Mutating a nanobody against a Bacteroides DUF5004 protein

The target is a DUF5004 domain-containing protein from unclassified Bacteroides.

Target sequence: MKTIKYISLLLIAILGLSSCQDDDYEVGTPFNKVEGVMGDWSVKSVLLMNEAGEQMDITSYFDFATFKINFKDDNTFEVTGNAPDFIGMATGTWSLDDAEAPMTVLLKNGDAKSQFGLVAPPRKGTNLKIKYVRMVGDEAIATYIYELSQN

Starting nanobody binder, numbered sequentially along the chain: QVQLQESGGGLVQAGGSLRLSCAASGRTSSSFDYGWFRQAPGKEREFVTAIIGAFGSTNYADSVKGRFTISRDNAKNTAYLQMNSLKPEDTAVYYCAGGLIFDGSGGLYFDYWGQGTQVTVSS

Predicted structure:
């Protein structure tokens, strides 16, 4: 399993025609997306995106700053403040839909289940960007992009 | 696609309280955005409050802060406006709005609107 992942990463580096300086990637060391989600997060910004892909920063229009979420290394999570509805619970367990190419964080507490989208692969040391798509029927009409920063 | 229906308007004495409801029907999302606007006779429609469905985050007009509270019940697809310490200047038709959107050049607006419910505050 590790070998397939690192072969794919090496192919990407080769396709990029990167310099030999970029060859200092550690072969065999797993890139763990779980570590990119782990942490104690608060809202840095909220963008509203329209159907044309144009974005507006709505952070100052609403009281987003009270939301905090901690994703722990024992696969539990804990929310304080005003949680988004797509979280749906104050505590529970979390997992990724795919450990190598995650697009969705899955939340569970007993019979309660929820999920939210990832904008980009989560990486340790970077902000966590999540999304919620507002649908009318099968059509996405608006997307909320939440940028979270470590506390 | 989405229909909004207000209820709960009426006549109330100054200092009294009233709760408006806005039922959303049709194809709604689980985290639908709501707003309340009002229009007094001969005046422009003005913003009262809004709630972002995904976060429950709110914004209140200064004229109603501390007196009005927006809330929602996503299981019922319903938003509420609790109006306390009502004043005669709160007399207006109150409109529910839903589905916050950005049009690129015009800023923020709501896609869906109700028919309005009259609130009259007598002195």

All structures and binding outcomes here are computed, not measured.

The first design carries p.Gly53Arg, and its predicted hold on the target is looser than that of the starting parent. In CDR2, Gly53 only grazes target Asp85, whereas arginine hydrogen-bonds to target Tyr132. That bond apparently does not repay the cost of fitting a long side chain here. The parent stays, as it does unless a design improves on it.

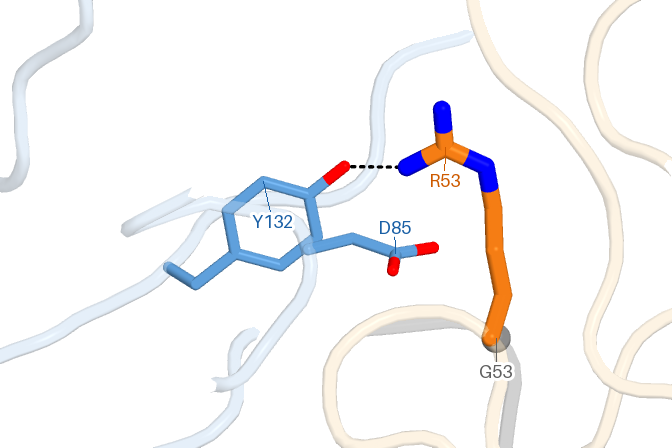
The p.Gly53Arg site, with the old binder overlaid on the new pose, the old residue gray, the new one orange, and target Asp85 and Tyr132 blue. The close-ups each come from a single predicted structure, whose polar contacts are dashed; the text follows the consensus of the predictions, so the two can differ.

With p.Leu100Trp, the binder is expected to bind far less tightly. Leu100 in CDR3 rests against target Leu48 and Phe62, and its backbone hydrogen-bonds to target Arg134. The mutant cannot be placed reliably, but tryptophan may simply be too bulky for this hydrophobic spot.

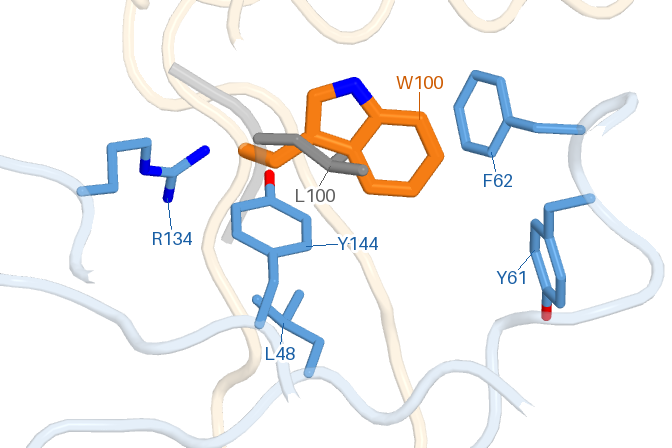
The p.Leu100Trp site with target Leu48, Phe62 and Arg134.

The p.Leu108His design is likely a much poorer binder than the parent. Leu108, also in CDR3, lies against target Met56, Ile58 and Tyr61. Histidine's contacts are uncertain, though its polar ring plausibly suits this greasy patch less well.

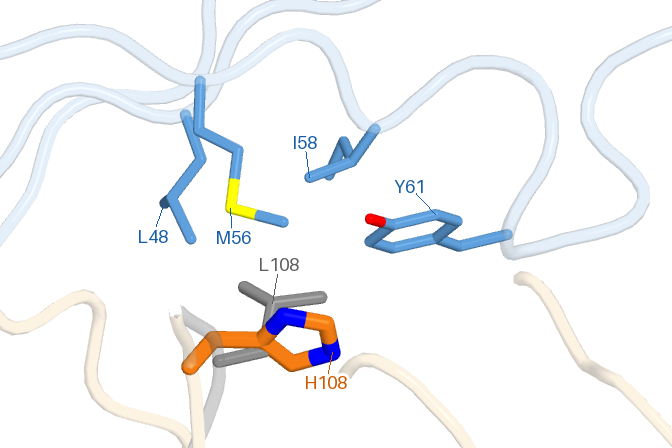
The p.Leu108His site with target Met56, Ile58 and Tyr61.

The predicted outcome of p.Leu100Glu is a large loss of binding. No trustworthy pose emerges, but burying a charge where leucine meets target Leu48 and Phe62 would mean stripping away its water. Together with the tryptophan result, this suggests that both size and hydrophobicity matter here.

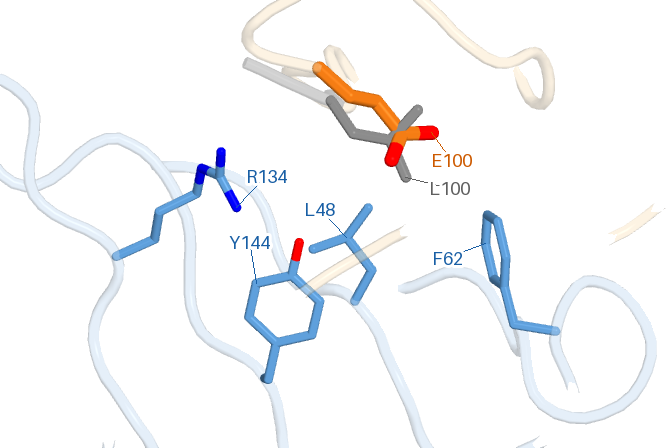
The p.Leu100Glu site with target Leu48, Phe62 and Arg134.

Modelled binding after p.Phe102Gly is far worse than the parent's. Phe102 in CDR3 spreads over target Leu48, Glu54, Gln55 and Met56, with a backbone hydrogen bond to target Asn50. The mutant's pose is unsettled; glycine removes the ring's packing surface and may also loosen the loop.

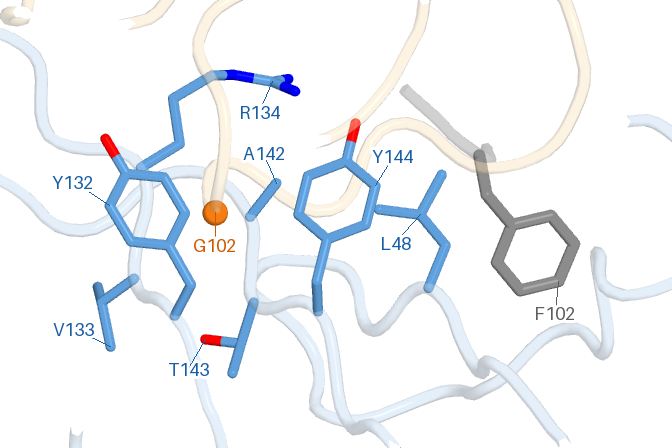
The p.Phe102Gly variant laid onto the parent's pose, with target Leu48, Tyr132, Arg134 and Tyr144.

According to the structural model, p.Phe55Val decreases binding. Phe55 in CDR2 sits among target Phe64, Phe67, Pro84 and Tyr146. Valine is hydrophobic too, but may be too short to reach into this cluster, although there is no dependable pose to confirm it.

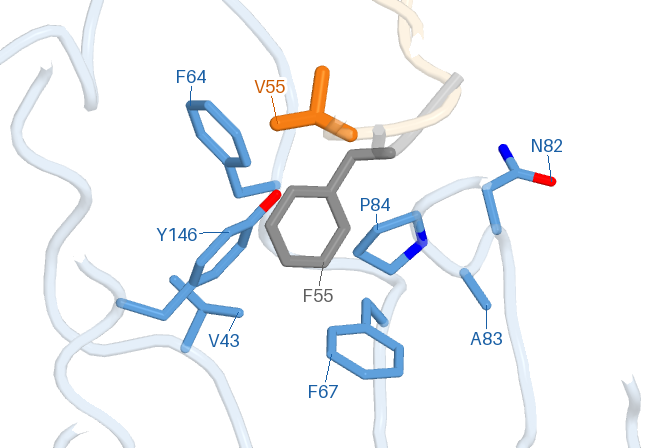
The p.Phe55Val site with target Phe64, Phe67, Pro84 and Tyr146.

The next mutation is p.Ser57Tyr, and the predicted hold is looser. Ser57 in CDR2 tucks against target Phe62 and Phe64. Aromatic neighbours do not guarantee room for another ring, so crowding is a possible cause, though tyrosine's placement is uncertain.

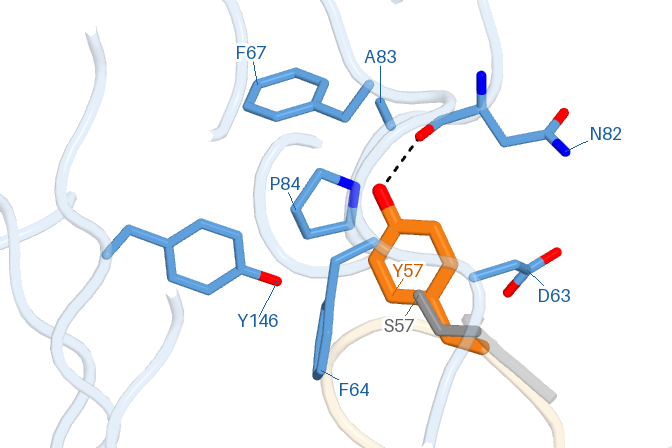
The p.Ser57Tyr site with target Asp63, Phe64 and Phe67.

With p.Gly99Arg, the binder is expected to bind less tightly. Gly99 in CDR3 just brushes target Arg134. The new arrangement is unclear, but arginine could bring both bulk and a repelling positive charge close to that residue.

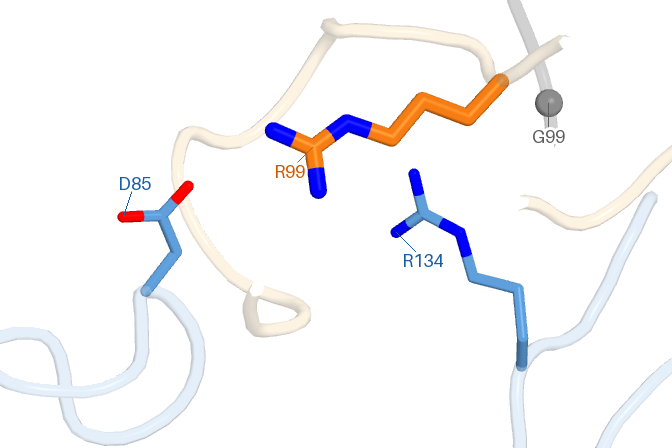
The p.Gly99Arg site with target Asp85 and Arg134.

The p.Asp33Trp design is predicted to be a far poorer binder than the parent. Asp33 in CDR1 forms a salt bridge with target Arg134 and a hydrogen bond to target Tyr144. The mutant has no reliable pose, but tryptophan cannot supply the charge pairing, and its size may add to the loss.

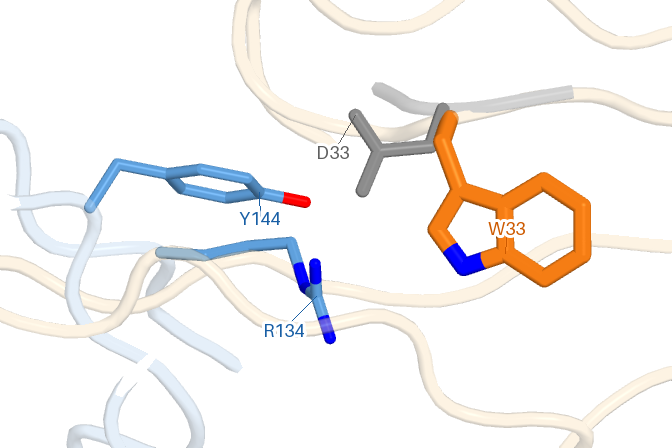
The p.Asp33Trp variant laid onto the parent's pose, with target Arg134 and Tyr144.

The computed outcome of p.Leu108Arg is a large loss of binding. As with histidine, the pose is doubtful. Both results suggest that the surface leucine covers, target Met56, Ile58 and Tyr61, prefers a nonpolar partner.

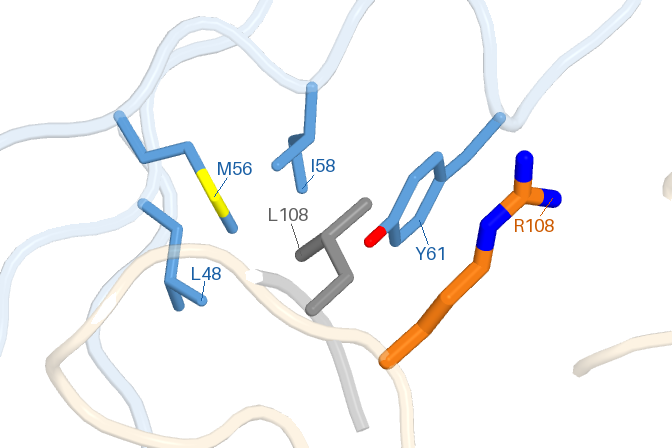
The p.Leu108Arg site with target Met56, Ile58 and Tyr61.

Predicted binding after p.Gly106Ser is better than the parent's. Neither residue at this CDR3 position touches the target consistently. Binder Asp103 comes close to the like-charged target Glu54, which should hardly help, so the contacts do not explain the gain. This design becomes the parent.

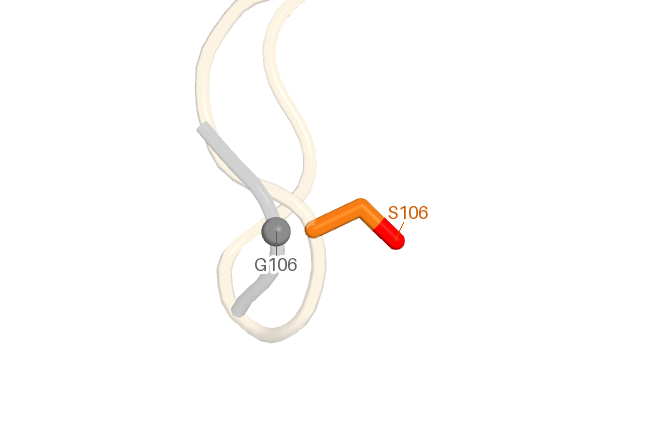
The p.Gly106Ser site, with no target residue near enough to draw.

According to the model, p.Ile52Ser decreases binding. Ile52 in CDR2 contacts target Phe62 and Tyr144, while serine keeps only Phe62. Binder Thr58 also loses a backbone hydrogen bond to target Asp63, and binder Asn59 leaves target Phe62. The larger hydrophobic side chain probably helps seat this whole stretch.

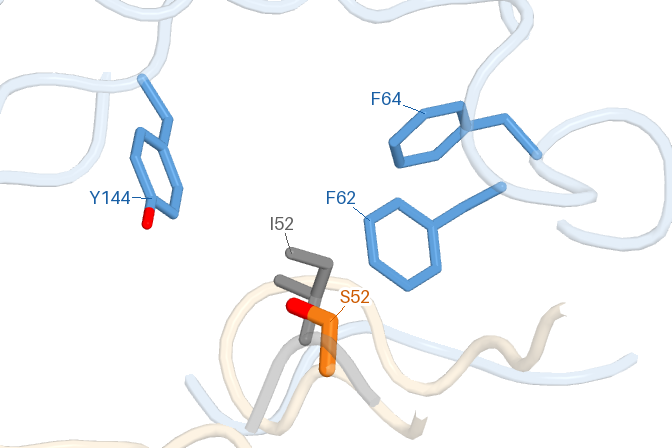
The p.Ile52Ser site with target Phe62, Phe64 and Tyr144.

The next mutation is p.Phe102Arg, and the predicted hold is much looser. Arginine cannot be confidently positioned where phenylalanine covers target Leu48 and Glu54 through Met56. Since glycine also fares badly, ring packing seems to matter more than any charge pairing that target Glu54 might offer.

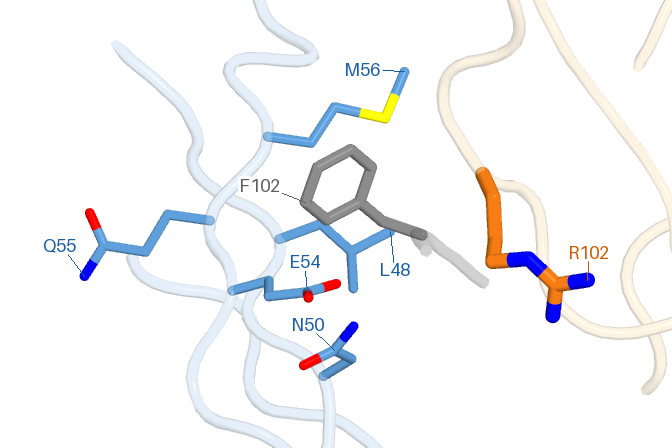
The p.Phe102Arg site with target Leu48, Glu54, Gln55 and Met56.

With p.Phe55Leu, the binder is expected to bind more tightly. Leucine keeps target Phe64, Pro84 and Tyr146, gives up Phe67, and adds Phe86 and Tyr144. A backbone hydrogen bond with target Asp85 passes from binder Ala54 to Leu55. Elsewhere, binder Phe102 gains packing against target Asn50, while binder Ala50 leaves target Phe62 and binder Asn74 loses its hydrogen bond to Asp85. Longer than valine and more pliable than phenylalanine, leucine may fit this aromatic cluster best. It joins Ser106 in the new parent.

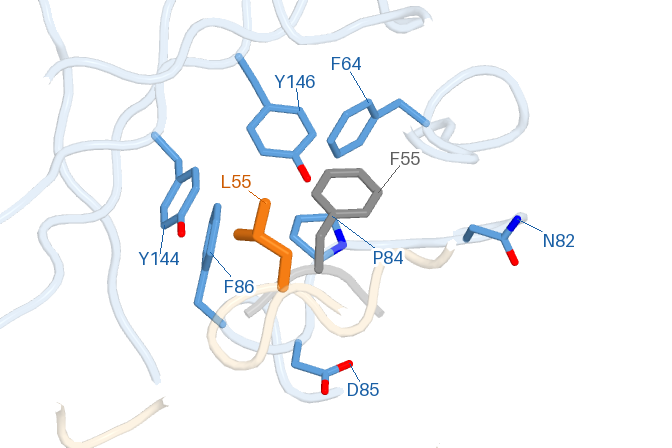
The p.Phe55Leu site with target Phe64, Pro84, Asp85, Phe86, Tyr144 and Tyr146.

The p.Asp33Gly design is likely a far poorer binder than the parent. Glycine makes no lasting contact, so the links to target Arg134 and Tyr144 vanish, and the pose shifts. Binder Arg27, Ser29 and Ser30 lose contacts along target residues 134 to 136, and new ones from binder Ser31, Gly53 and Ala54 do not compensate. With both tiny and bulky replacements doing badly, aspartate's charged group looks like the important feature.

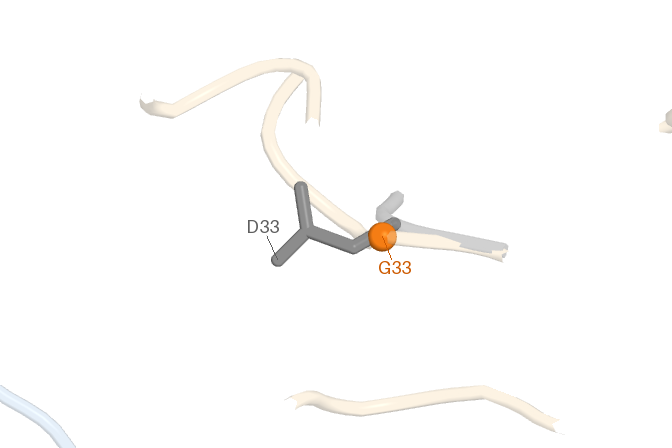
The p.Asp33Gly site, with the old binder overlaid on the new pose and no target residue near enough to draw.

The predicted outcome of p.Ala54Pro is a large gain in binding. Ala54 in CDR2 touches target Tyr132 and Tyr144; proline keeps both and adds target Phe86, Phe116 and Tyr146. Its compact ring probably fills this aromatic hollow and may stiffen the loop. The pose shifts too: binder Ser31 engages target Phe86 and Tyr132, and binder Arg27 moves from target Val136 to Gly137. Binder Ser30 loses its backbone bond to target Met135, and binder Leu55 leaves target Phe64. Pro54 is carried into the new parent.

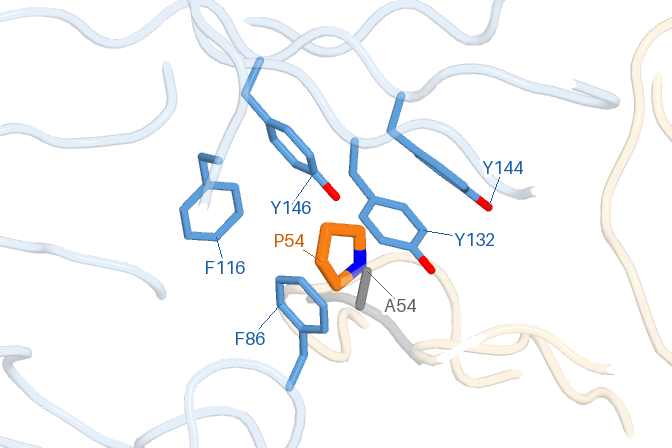
The p.Ala54Pro site, with the old binder overlaid on the new pose, and target Phe86, Phe116, Tyr132, Tyr144 and Tyr146.

Modelled binding after p.Leu108Thr is far worse than the parent's. Threonine retains target Met56 but no longer reaches Ile58 or Tyr61. Binder Thr58 loses hydrogen bonds to target Asp63 and binder Ser31 leaves target Phe86, although binder Ala50 regains target Phe62. Like histidine and arginine, threonine apparently cannot match leucine's nonpolar coverage.

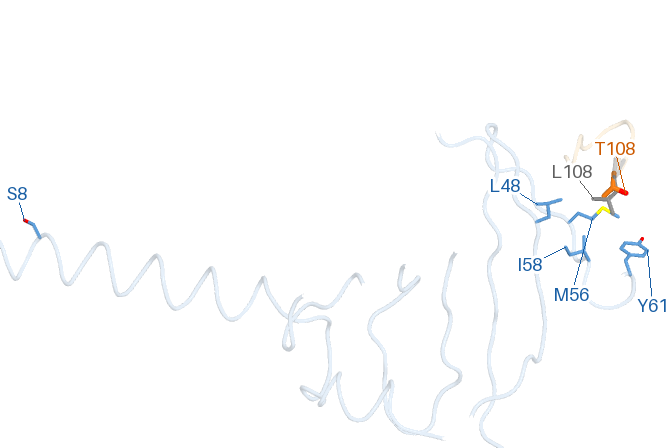
The p.Leu108Thr site with target Met56, Ile58 and Tyr61.

According to the model, p.Tyr109Ser leaves binding essentially unchanged. Neither side chain at this CDR3 position keeps in contact with the target, which may explain the tolerance. Binder Phe102 loses its backbone bond to target Asn50, perhaps offset by binder Asp103 moving away from target Glu54. The parent keeps Tyr109.

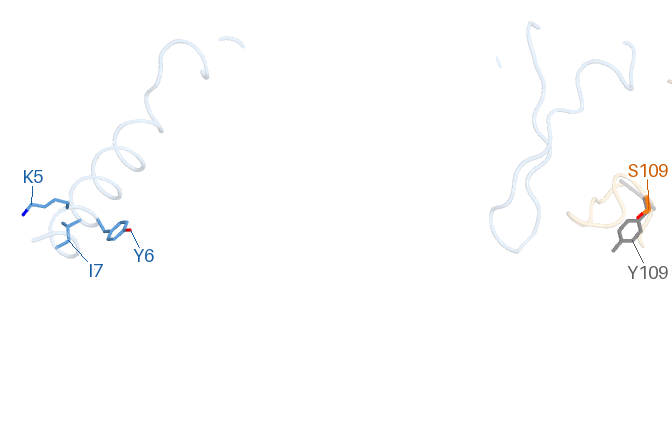
The p.Tyr109Ser site with target Lys5, Tyr6 and Ile7.

The best design overall is p.Ala54Pro/p.Phe55Leu/p.Gly106Ser. It is predicted to bind far better than the starting nanobody, and its interface is modelled with confidence.

Final sequence: QVQLQESGGGLVQAGGSLRLSCAASGRTSSSFDYGWFRQAPGKEREFVTAIIGPLGSTNYADSVKGRFTISRDNAKNTAYLQMNSLKPEDTAVYYCAGGLIFDGSSGLYFDYWGQGTQVTVSS

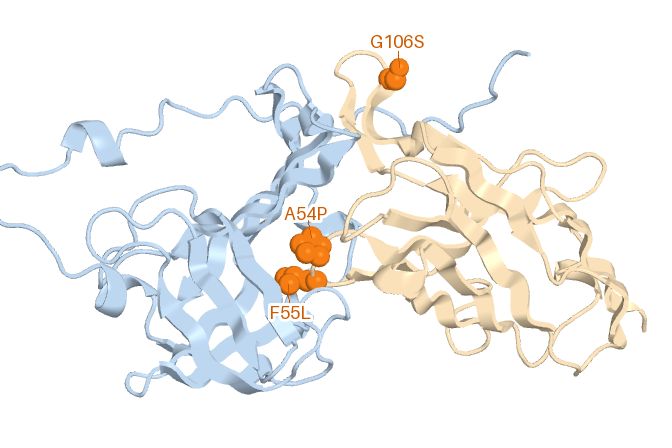
The whole final complex, with the target pale blue, the binder pale orange, and the side chains from p.Ala54Pro/p.Phe55Leu/p.Gly106Ser as orange spheres.

Against this target, the predictions favor well-sized hydrophobic side chains around a charged anchor. In CDR2, they favor Pro54 against target Phe86, Phe116, Tyr132, Tyr144 and Tyr146, leucine at 55 beside target Phe67 and Pro84, and Ile52 on target Phe62 and Tyr144. In CDR3, they favor Leu100, Phe102 and Leu108 across the patch formed by target Leu48, Met56, Ile58, Tyr61 and Phe62. The anchor is binder Asp33, paired with target Arg134 and Tyr144. Polar links from binder Thr58 to target Asp63, and from binder Arg72 and Asn74 to target Asp85, are present but untested by mutation.

The predictions also favor serine over glycine at binder position 106, for no evident reason, and tolerate serine at 109. They argue against polar or charged replacements at binder positions 52, 100, 102 and 108, shrinking 55 to valine or 102 to glycine, large rings at 57 or 100, arginine in place of Gly53 or Gly99, and giving up the aspartate at 33.